The target is an acyl-CoA thioesterase from Halobacteriales, possibly a single domain of it.

Target sequence: MEEIFENRVRFAETDMQGIVFYGNYLTYQDETVSEYLRRIGYGYATMEAADWDVHVVGVDLDYRGQATFGDVVGNAIRVTAIGDASITYEYAAHRKPETDDEEPELLAEGTLTHVAVDAATGSPTTVPEGFREAVAGFQEEAPDR

Starting antibody Fv, numbered sequentially along each chain: VH: EVKLVESEGGLVQPGSSMKFSCTASGFTFGNHVMAWVRQVPGKGLEWVANIYGNGERKDYLDSLKSRFIISRDNAKNILYLQMSSLKSEDTATYYCARLSKGGAMDYWGQGTTLTVSS VL: DIVMTQSQKFMSTSVGDRVSVTCKASQNINDDVAWYQQKPGQSPKALIYSASTRYSGVPDRFTGSGSGTDFTLTINNVQSEDLAYFCQQDYTKHLTFGGGTKLEIK

In silico complex, binder last:
């Protein structure tokens, strides 16, 4: 799973012990999926002009470790499945080591689900073939159809 | 009301040790990151160290971490700075400070002066 | 470490003026900047955090702006007790301050 987005933990994102408040991983995931979509040619500007859009319909996150103020977080995401109107992603966040002889530490992992919607009506619509092709062309492992 | 009161300063010789305390009142002490900041006469402010709420996490200015130890006693609401192997360049006014959620130091003590001179 | 540069060490002004104090970071620090005021014989007082947000009780004559590397504190209606202003970054855990800007009131 390829790193898509990197962030440095800000002081305001941490609790009194200096640990990232768990809800901020939703923000990191959201930024990560936005960057993924931009890289495959489906960023905000493109989608603003499109006849379809995506809406978040589900998020699952499991917290496996802790990051602190000033840590660098590597965020990875990939599409695992594309149904008729659904797009399922898997996400992982790791704390990047300060030295070459350390391994990244898993902080959080989970899934995100989008539904494709008609931009005018808001009703579910078929995920466009262009999007499916862009995902398959970008990722090393193609998603399940 | 938030209050931070540093212990009395002093004049010491190079190589000496010194310990400052800061008594906190008017807030839940254990819920805040606390800091020491120093101000050298005629120069700007220099951050010394942070200590997090439960006292387990600490961050130091790299040049000081071999000689300075920040600590806290949450039962007594006291922040400490233990300084050893003092040098003339450690001469400064030392401030106890509380970090706000925004990352700035929203309350400061009145300061206490350390003079290191032979 | 991130160097915070206040290029103007002294600025001449008069009571009632508008002045702008600038601060430049050695790298992009987003909006992770605070501003402090220090009067003679007193400890610093926090004015602004996150580049533009005033602390409670801080007069609205103090306005923070900027992002990235260039930051400004604008002081409207300068008063005789307005003396020194410092910026500070909290982008990294090794906190650093600017060298300060003193206002000379004529």
């Amino acid at each position: 799973m390829e790193e898509i987005f990197e962030n440095r933990v800000r002081f305001a994102e941490t609790d009194m012990q200096g640990i990232v408040f768990y809800g901020n991983y939703l923000t990191y995931q959201d930024e990560t999926v936005s960057e993924y979509l931009r890289r495959i040619g489906y960023g905000y500007a493109t989608m603003e002009a499109a006849d379809w859009d995506v809406h978040v319909v589900g998020v699952d996150l499991d917290y496996r470790g802790q990051a602190t103020f000033g840590d660098v977080v590597g965020n990875a995401i990939r599409v695992t499945a594309i149904g008729d109107a659904s797009i399922t992603y898997e996400y992982a966040a790791h704390r990047k080591p300060e030295t070459d002889d350390e391994e990244p530490e898993l902080l959080a992992e989970g899934t995100l689900t989008h539904v494709a919607v008609d931009a005018a009506t808001g009703s579910p619509t078929t995920v466009p073939e262009g999007f499916r092709e862009a995902v398959a062309g970008f990722q090393e492992e193609a998603p399940d159809r | 009301e938030v209050k931070l009161v540093e212990s009395e300063g002093g004049l010491v010789q190079p190589g000496s040790s010194m310990k400052f305390s800061c008594t906190a009142s008017g807030f839940t002490f254990g819920n805040h990151v606390m800091a020491w900041v120093r101000q050298v006469p005629g120069k700007g402010l220099e951050w010394v160290a942070n200590i997090y709420g439960n006292g387990e996490r600490k961050d130091y200015l790299d040049s000081l971490k071999s000689r300075f130890i920040i600590s806290r006693d949450n039962a007594k609401n006291i922040l400490y700075l233990q300084m050893s192997s003092l040098k003339s360049e450690d001469t400064a006014t030392y401030y106890c400070a509380r970090l706000s959620k925004g990352g700035a130091m929203d309350y400061w003590g009145q300061g206490t002066t350390l003079t290191v001179s032979s | 470490d991130i160097v915070m540069t206040q290029s103007q060490k002294f600025m001449s002004t008069s009571v009632g003026d508008r002045v702008s104090v600038t601060c430049k970071a050695s790298q992009n620090i987003n909006d992770d900047v605070a501003w402090y005021q220090q009067k003679p014989g007193q400890s610093p007082k926090a004015l602004i955090y996150s580049a533009s947000t005033r602390y409670s009780g801080v007069p609205d004559r103090f306005t923070g702006s900027g992002s990235g590397t260039d930051f400004t504190l604008t002081i409207n209606n300068v008063q005789s007790e307005d003396l020194a202003y410092f910026c500070q970054q909290d982008y990294t855990k090794h906190l650093t301050f600017g060298g300060g800007t003193k206002l000379e009131i004529k």

All structures and binding effects described here are computed predictions, not experimental findings.

What does VL K93V, in CDR-L3, do to the starting design?

Computed binding goes down, and the starting design remains the current lead. VL K93 lies against target F69, whereas the valine mutant cannot be placed on the target with confidence. Lysine's long hydrocarbon stem may reach the ring where a short, branched side chain cannot.

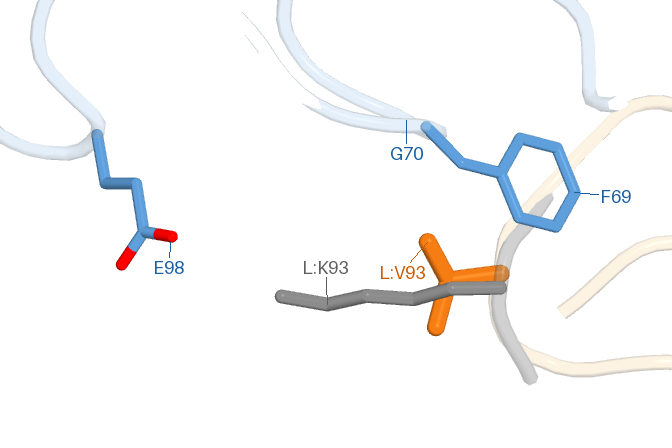
VL K93V beside target F69, G70 and E98, with the old side chain gray, the new one orange and the target's residues blue. Throughout, dashed lines are the polar contacts of just the one model drawn; the text goes by what most predictions agree on, which may be fewer bonds.

How does VH G102Y, in CDR-H3, compare?

Computed binding goes up, making this mutant the current lead. The glycine only grazes target F11, and the tyrosine brushes both F11 and A12. A side chain here may cover a little more of this nonpolar helical patch, though such light contacts explain the gain only in part.

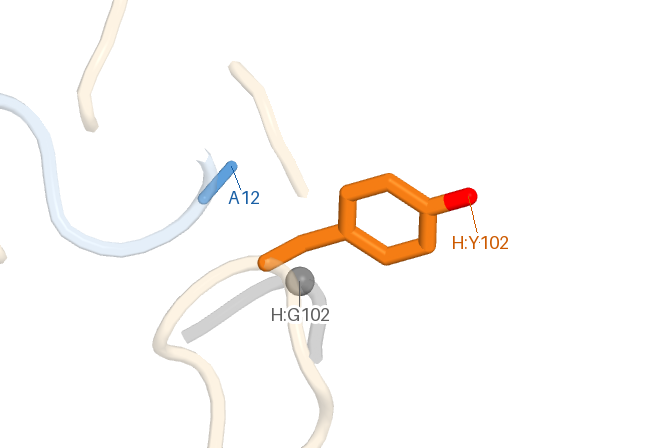
VH G102Y beside target A12.

What happens when VH G30S/N31E/K101H is combined with VL L95F?

Computed binding rises, and all four mutations enter the current lead. VH H101 rests on target A12 and hydrogen-bonds to its backbone, where the lysine only skimmed F11 and A12. In CDR-L3, VL F95 keeps the leucine's contact with target F69 and also reaches F11, placing a ring against both phenylalanines. In CDR-H1 little changes: VH S30 still grazes target M16, and VH E31 still lies against it. The new hydrogen bond and aromatic packing are plausible causes, but no mutation can be credited alone.

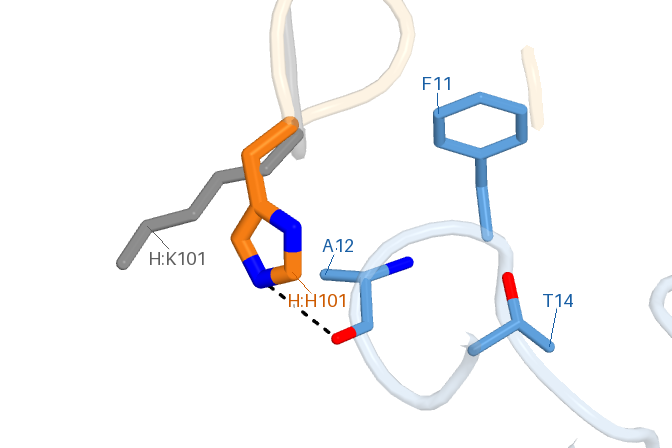
VH K101H beside target F11, A12 and T14.

How does VH N54M/L99V/G103S fare together with VL Y91N?

Computed binding falls sharply, so the current lead stays. In CDR-H2, VH N54 hydrogen-bonds to target Q17 through both backbone and side chain, while methionine merely rests against it. VL Y91 leans on target R8, but the smaller asparagine only brushes R8 and F69. VH V99 keeps the leucine's contact with target F11, and VH S103 presses on F11 more than glycine does. Lost hydrogen bonds, lost aromatic cover and crowding in CDR-H3 could each contribute.

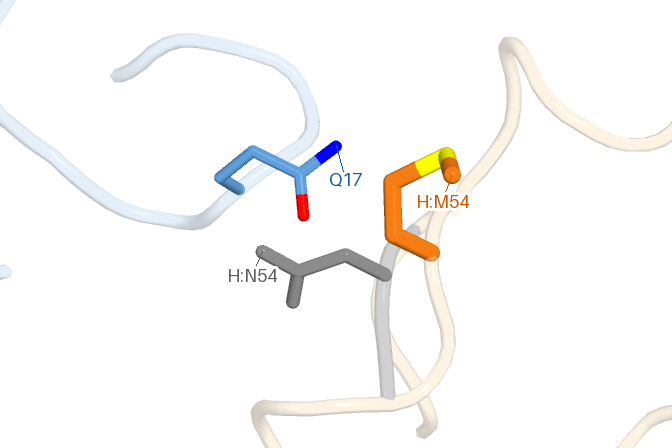
VH N54M beside target Q17.

What is the effect of VL D32E, in CDR-L1?

Computed binding holds about level, and the aspartate is kept. VL D32 forms a salt bridge with target R10. The longer glutamate pairs with target R8 instead while still lying against R10, and VL Y91 gains a backbone hydrogen bond to R8. With two arginines within reach, trading one partner for the other appears roughly neutral.

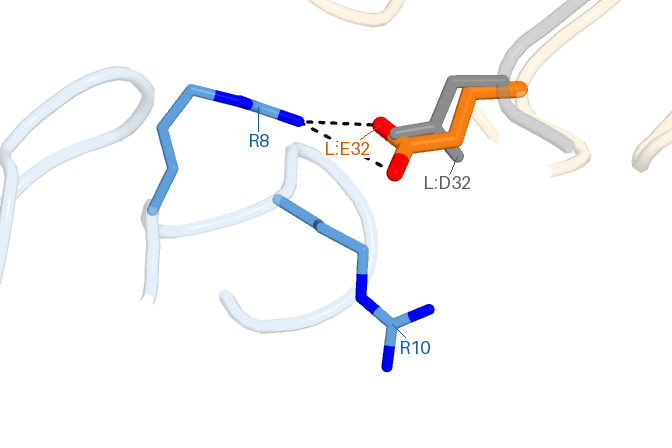
VL D32E beside target R8 and R10.

What follows from reversing a charge in CDR-H1 with VH E31R?

Computed binding goes down, and the current lead keeps its glutamate. VH E31 rests against target M16, which arginine hardly reaches. The hydrogen bond that VH R57 makes to the backbone of target Q17 in the current lead also disappears. Since M16 is uncharged, a poorer fit along this target loop is a likelier cause than direct repulsion.

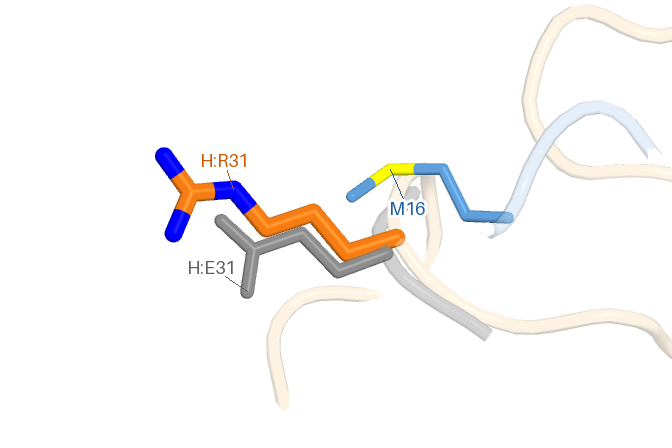
VH E31R beside target M16.

Where does VH Y52R, in CDR-H2, leave the design?

Computed binding drops steeply, and the mutation is discarded. VH Y52 lies across target M16, Q17 and G18, while the arginine mutant has no dependable placement. A flat ring suits a loop whose glycine leaves the backbone exposed, and a flexible, charged side chain probably cannot supply the same surface.

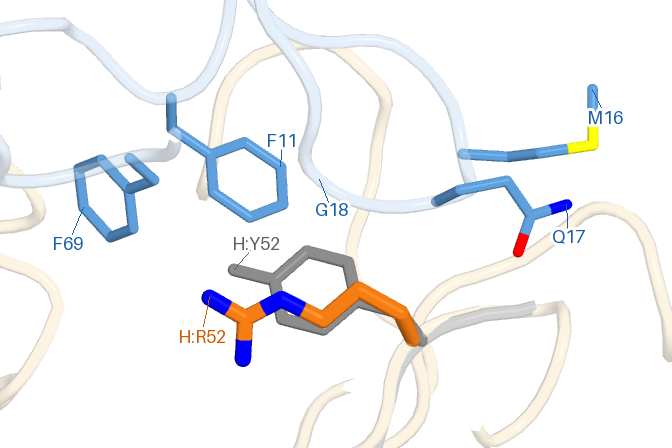
VH Y52R, laid onto the earlier design's pose, beside target F11, M16, Q17, G18 and F69.

What does VL D90I do in CDR-L3?

It raises computed binding, and the mutant becomes the current lead. Aspartate and isoleucine alike only graze target F11 and F69, so the contacts do not explain the gain. One possibility is that a negative charge is costly beside these nonpolar rings, and that removing it helps.

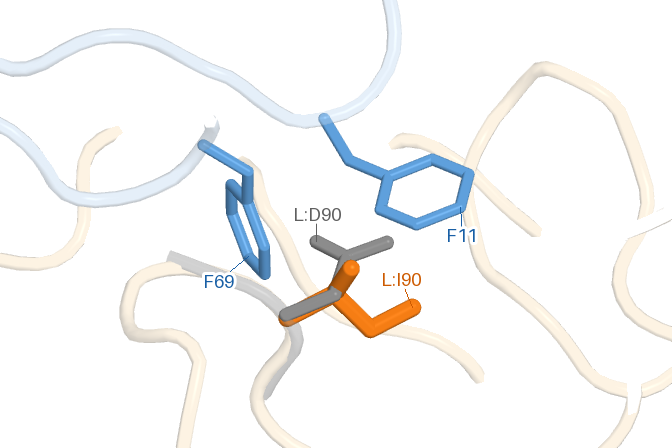
VL D90I beside target F11 and F69.

What comes of VH N54L/G103Y with VL I90L/T92N?

Computed binding goes far down, and none of the four is kept. The mutant cannot be positioned reliably, so only the old contacts offer clues. Leucine lacks the amide that VH N54 offers target Q17, and tyrosine adds bulk where VH G103 skims target F11. VL I90 and T92 touch the target only lightly, both near F69. The VH mutations look more disruptive, but their effects are not separated.

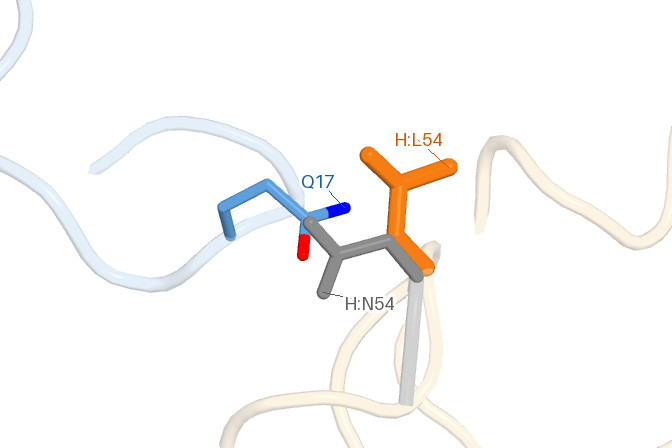
VH N54L beside target Q17.

How does VH Y52R behave now that the current lead carries VL I90?

Once again computed binding falls a long way, and the tyrosine stays. Its contact with target M16, Q17 and G18 gives way to a complex too uncertain to interpret. The same result in two backgrounds strengthens the inference that this ring anchors the interface.

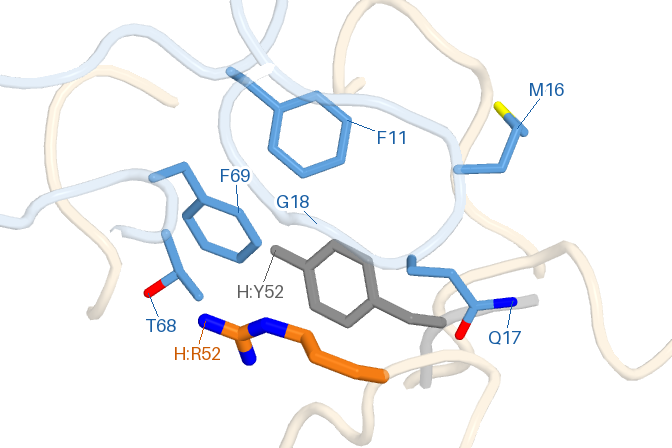
VH Y52R beside target F11, M16, Q17, G18, T68 and F69.

What about VH S100N, in CDR-H3?

Computed binding is essentially unchanged, so serine remains. Both residues make only glancing contact with target F11. Exchanging small polar side chains at such a peripheral position seems to give the target nothing new.

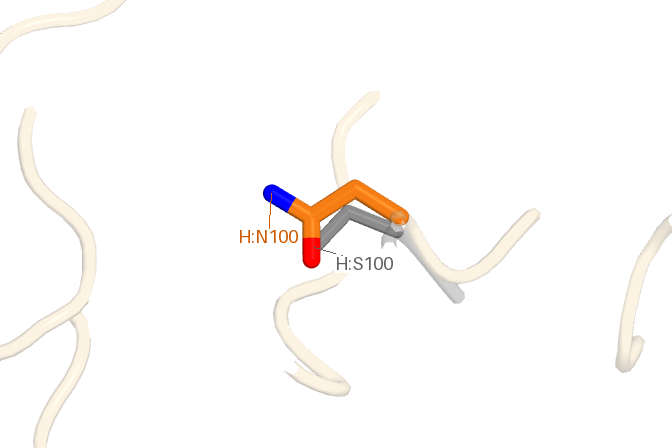
VH S100N, with no target residue close enough to be drawn.

What does VH G103Q do on its own?

Computed binding plunges, and the current lead keeps its glycine. Glutamine brushes target A12 as well as F11, but VH H101 loses both its hydrogen bond and its packing with A12. Glycine may provide room, or a backbone shape, that CDR-H3 needs to present the histidine. This fits the steep losses in the mutants carrying serine or tyrosine here, although those had other mutations too.

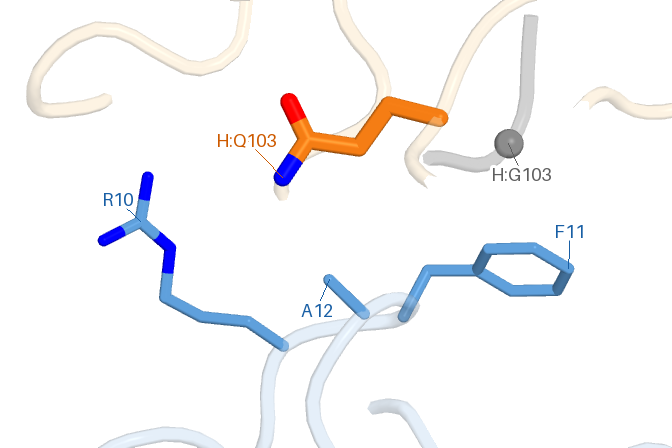
VH G103Q beside target R10, F11 and A12.

How does VH R57Y, in CDR-H2, turn out?

Computed binding declines, and arginine is retained. VH R57 rests on target T68 and hydrogen-bonds to the backbone of Q17. Tyrosine keeps T68 and adds target I19, but loses that bond. Nearby, VH V33 gains contact with target M16 and VH Y52 with F11, while VH E31 slips off M16. The extra packing apparently does not repay what is lost.

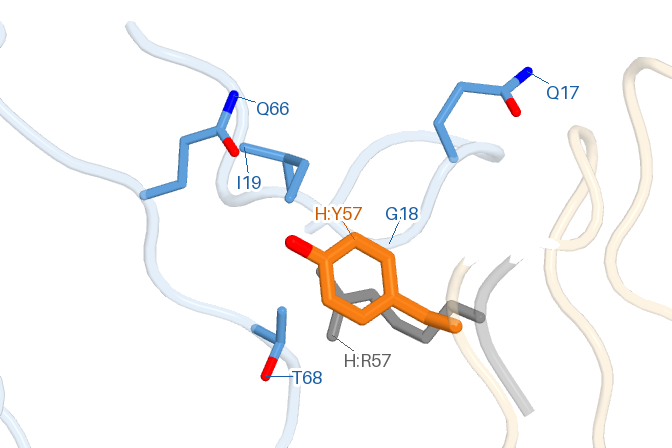
VH R57Y beside target Q17, G18, I19, Q66 and T68.

What does a ring in CDR-H3, through VH L99F, change?

Computed binding stays about the same, and leucine is kept. Both side chains sit against target F11. Nonpolar contact appears to be enough here, with no evident bonus for pairing two aromatic rings.

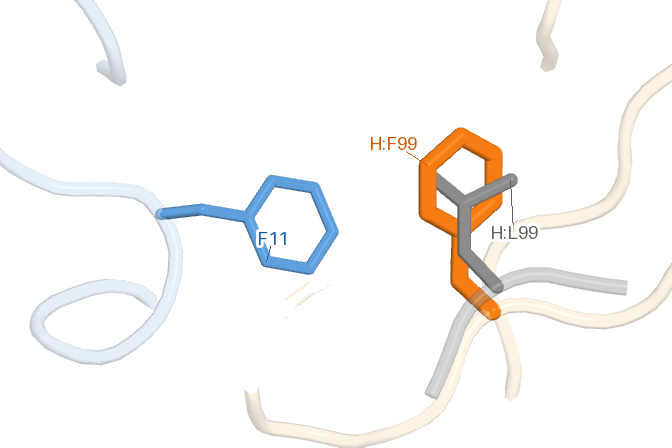
VH L99F beside target F11.

What is the result of VH N54H/H101N/Y102W plus VL D31T?

Computed binding goes down, leaving the current lead in place. VH H54 preserves the asparagine's hydrogen bonds to target Q17, and VH W102 rests on target A12 as the tyrosine does in the current lead. VH N101, however, loses the hydrogen bond to A12 and only grazes the helix. VL T31 gives up the salt bridge to target R10 and finds no lasting contact. These two losses are the likeliest causes, though neither is tested alone.

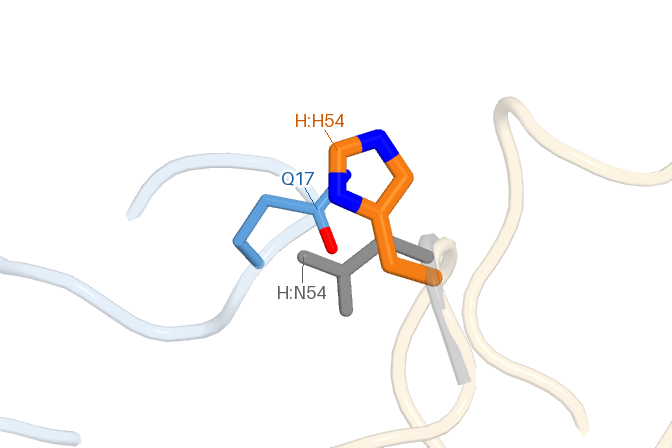
VH N54H beside target Q17.

How does VH Y102M compare with the current lead?

Computed binding hardly moves, and tyrosine stays. Methionine lies against target A12 just as the ring does. Taken with the earlier gain over glycine, this suggests that a sizeable side chain with nonpolar surface is useful here and need not be aromatic.

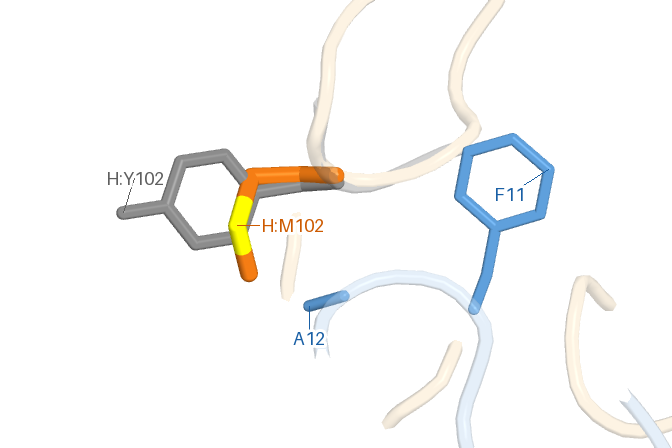
VH Y102M beside target F11 and A12.

What happens with VL I90S?

There is no appreciable change in computed binding, so isoleucine remains. Serine grazes target F11 and F69 as before. Elsewhere, VL N30 settles against target R10 and VH Y102 loses its packing with A12. Since a small polar residue does about as well as isoleucine, the earlier gain probably comes from removing aspartate rather than adding hydrophobic bulk.

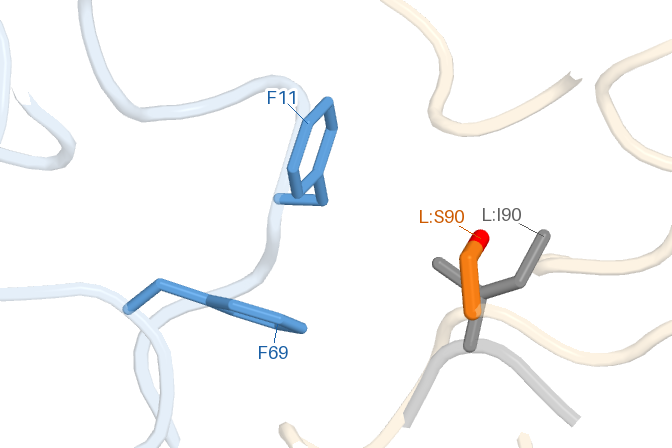
VL I90S beside target F11 and F69.

The best design overall carries VH G30S/N31E/K101H/G102Y and VL D90I/L95F. Its computed binding is far above that of the starting design, and its interface is predicted with moderate confidence.

Final sequence: VH: EVKLVESEGGLVQPGSSMKFSCTASGFTFSEHVMAWVRQVPGKGLEWVANIYGNGERKDYLDSLKSRFIISRDNAKNILYLQMSSLKSEDTATYYCARLSHYGAMDYWGQGTTLTVSS VL: DIVMTQSQKFMSTSVGDRVSVTCKASQNINDDVAWYQQKPGQSPKALIYSASTRYSGVPDRFTGSGSGTDFTLTINNVQSEDLAYFCQQIYTKHFTFGGGTKLEIK

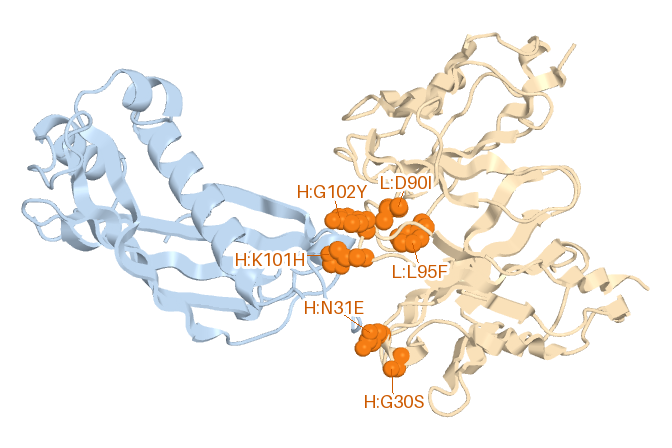
The whole final complex, with the target pale blue, the binder pale orange and the side chains that differ from the start as orange spheres.

Along the target's M16–G18 loop, the predictions favor a flat ring at VH 52 and hydrogen bonds to Q17 from VH N54 and R57. Histidine at VH 54 makes similar contacts, though it appears only in a combined mutant. VH G53 bonds backbone to backbone with target M16, and VH E31 rests against that methionine.

Around target F11, A12 and F69, they favor nonpolar cover from VH V33, leucine or phenylalanine at VH 99, tyrosine or methionine at VH 102, and VL K93 and F95. VH H101 adds a hydrogen bond to the A12 backbone, apparently helped by glycine at VH 103. Target R8 and R10 are met by acidic side chains at VL 31 and 32 and by the ring of VL Y91.

The predictions argue against arginine at VH 31 or 52, tyrosine at VH 57, added bulk at VH 103, aspartate at VL 90 and valine at VL 93.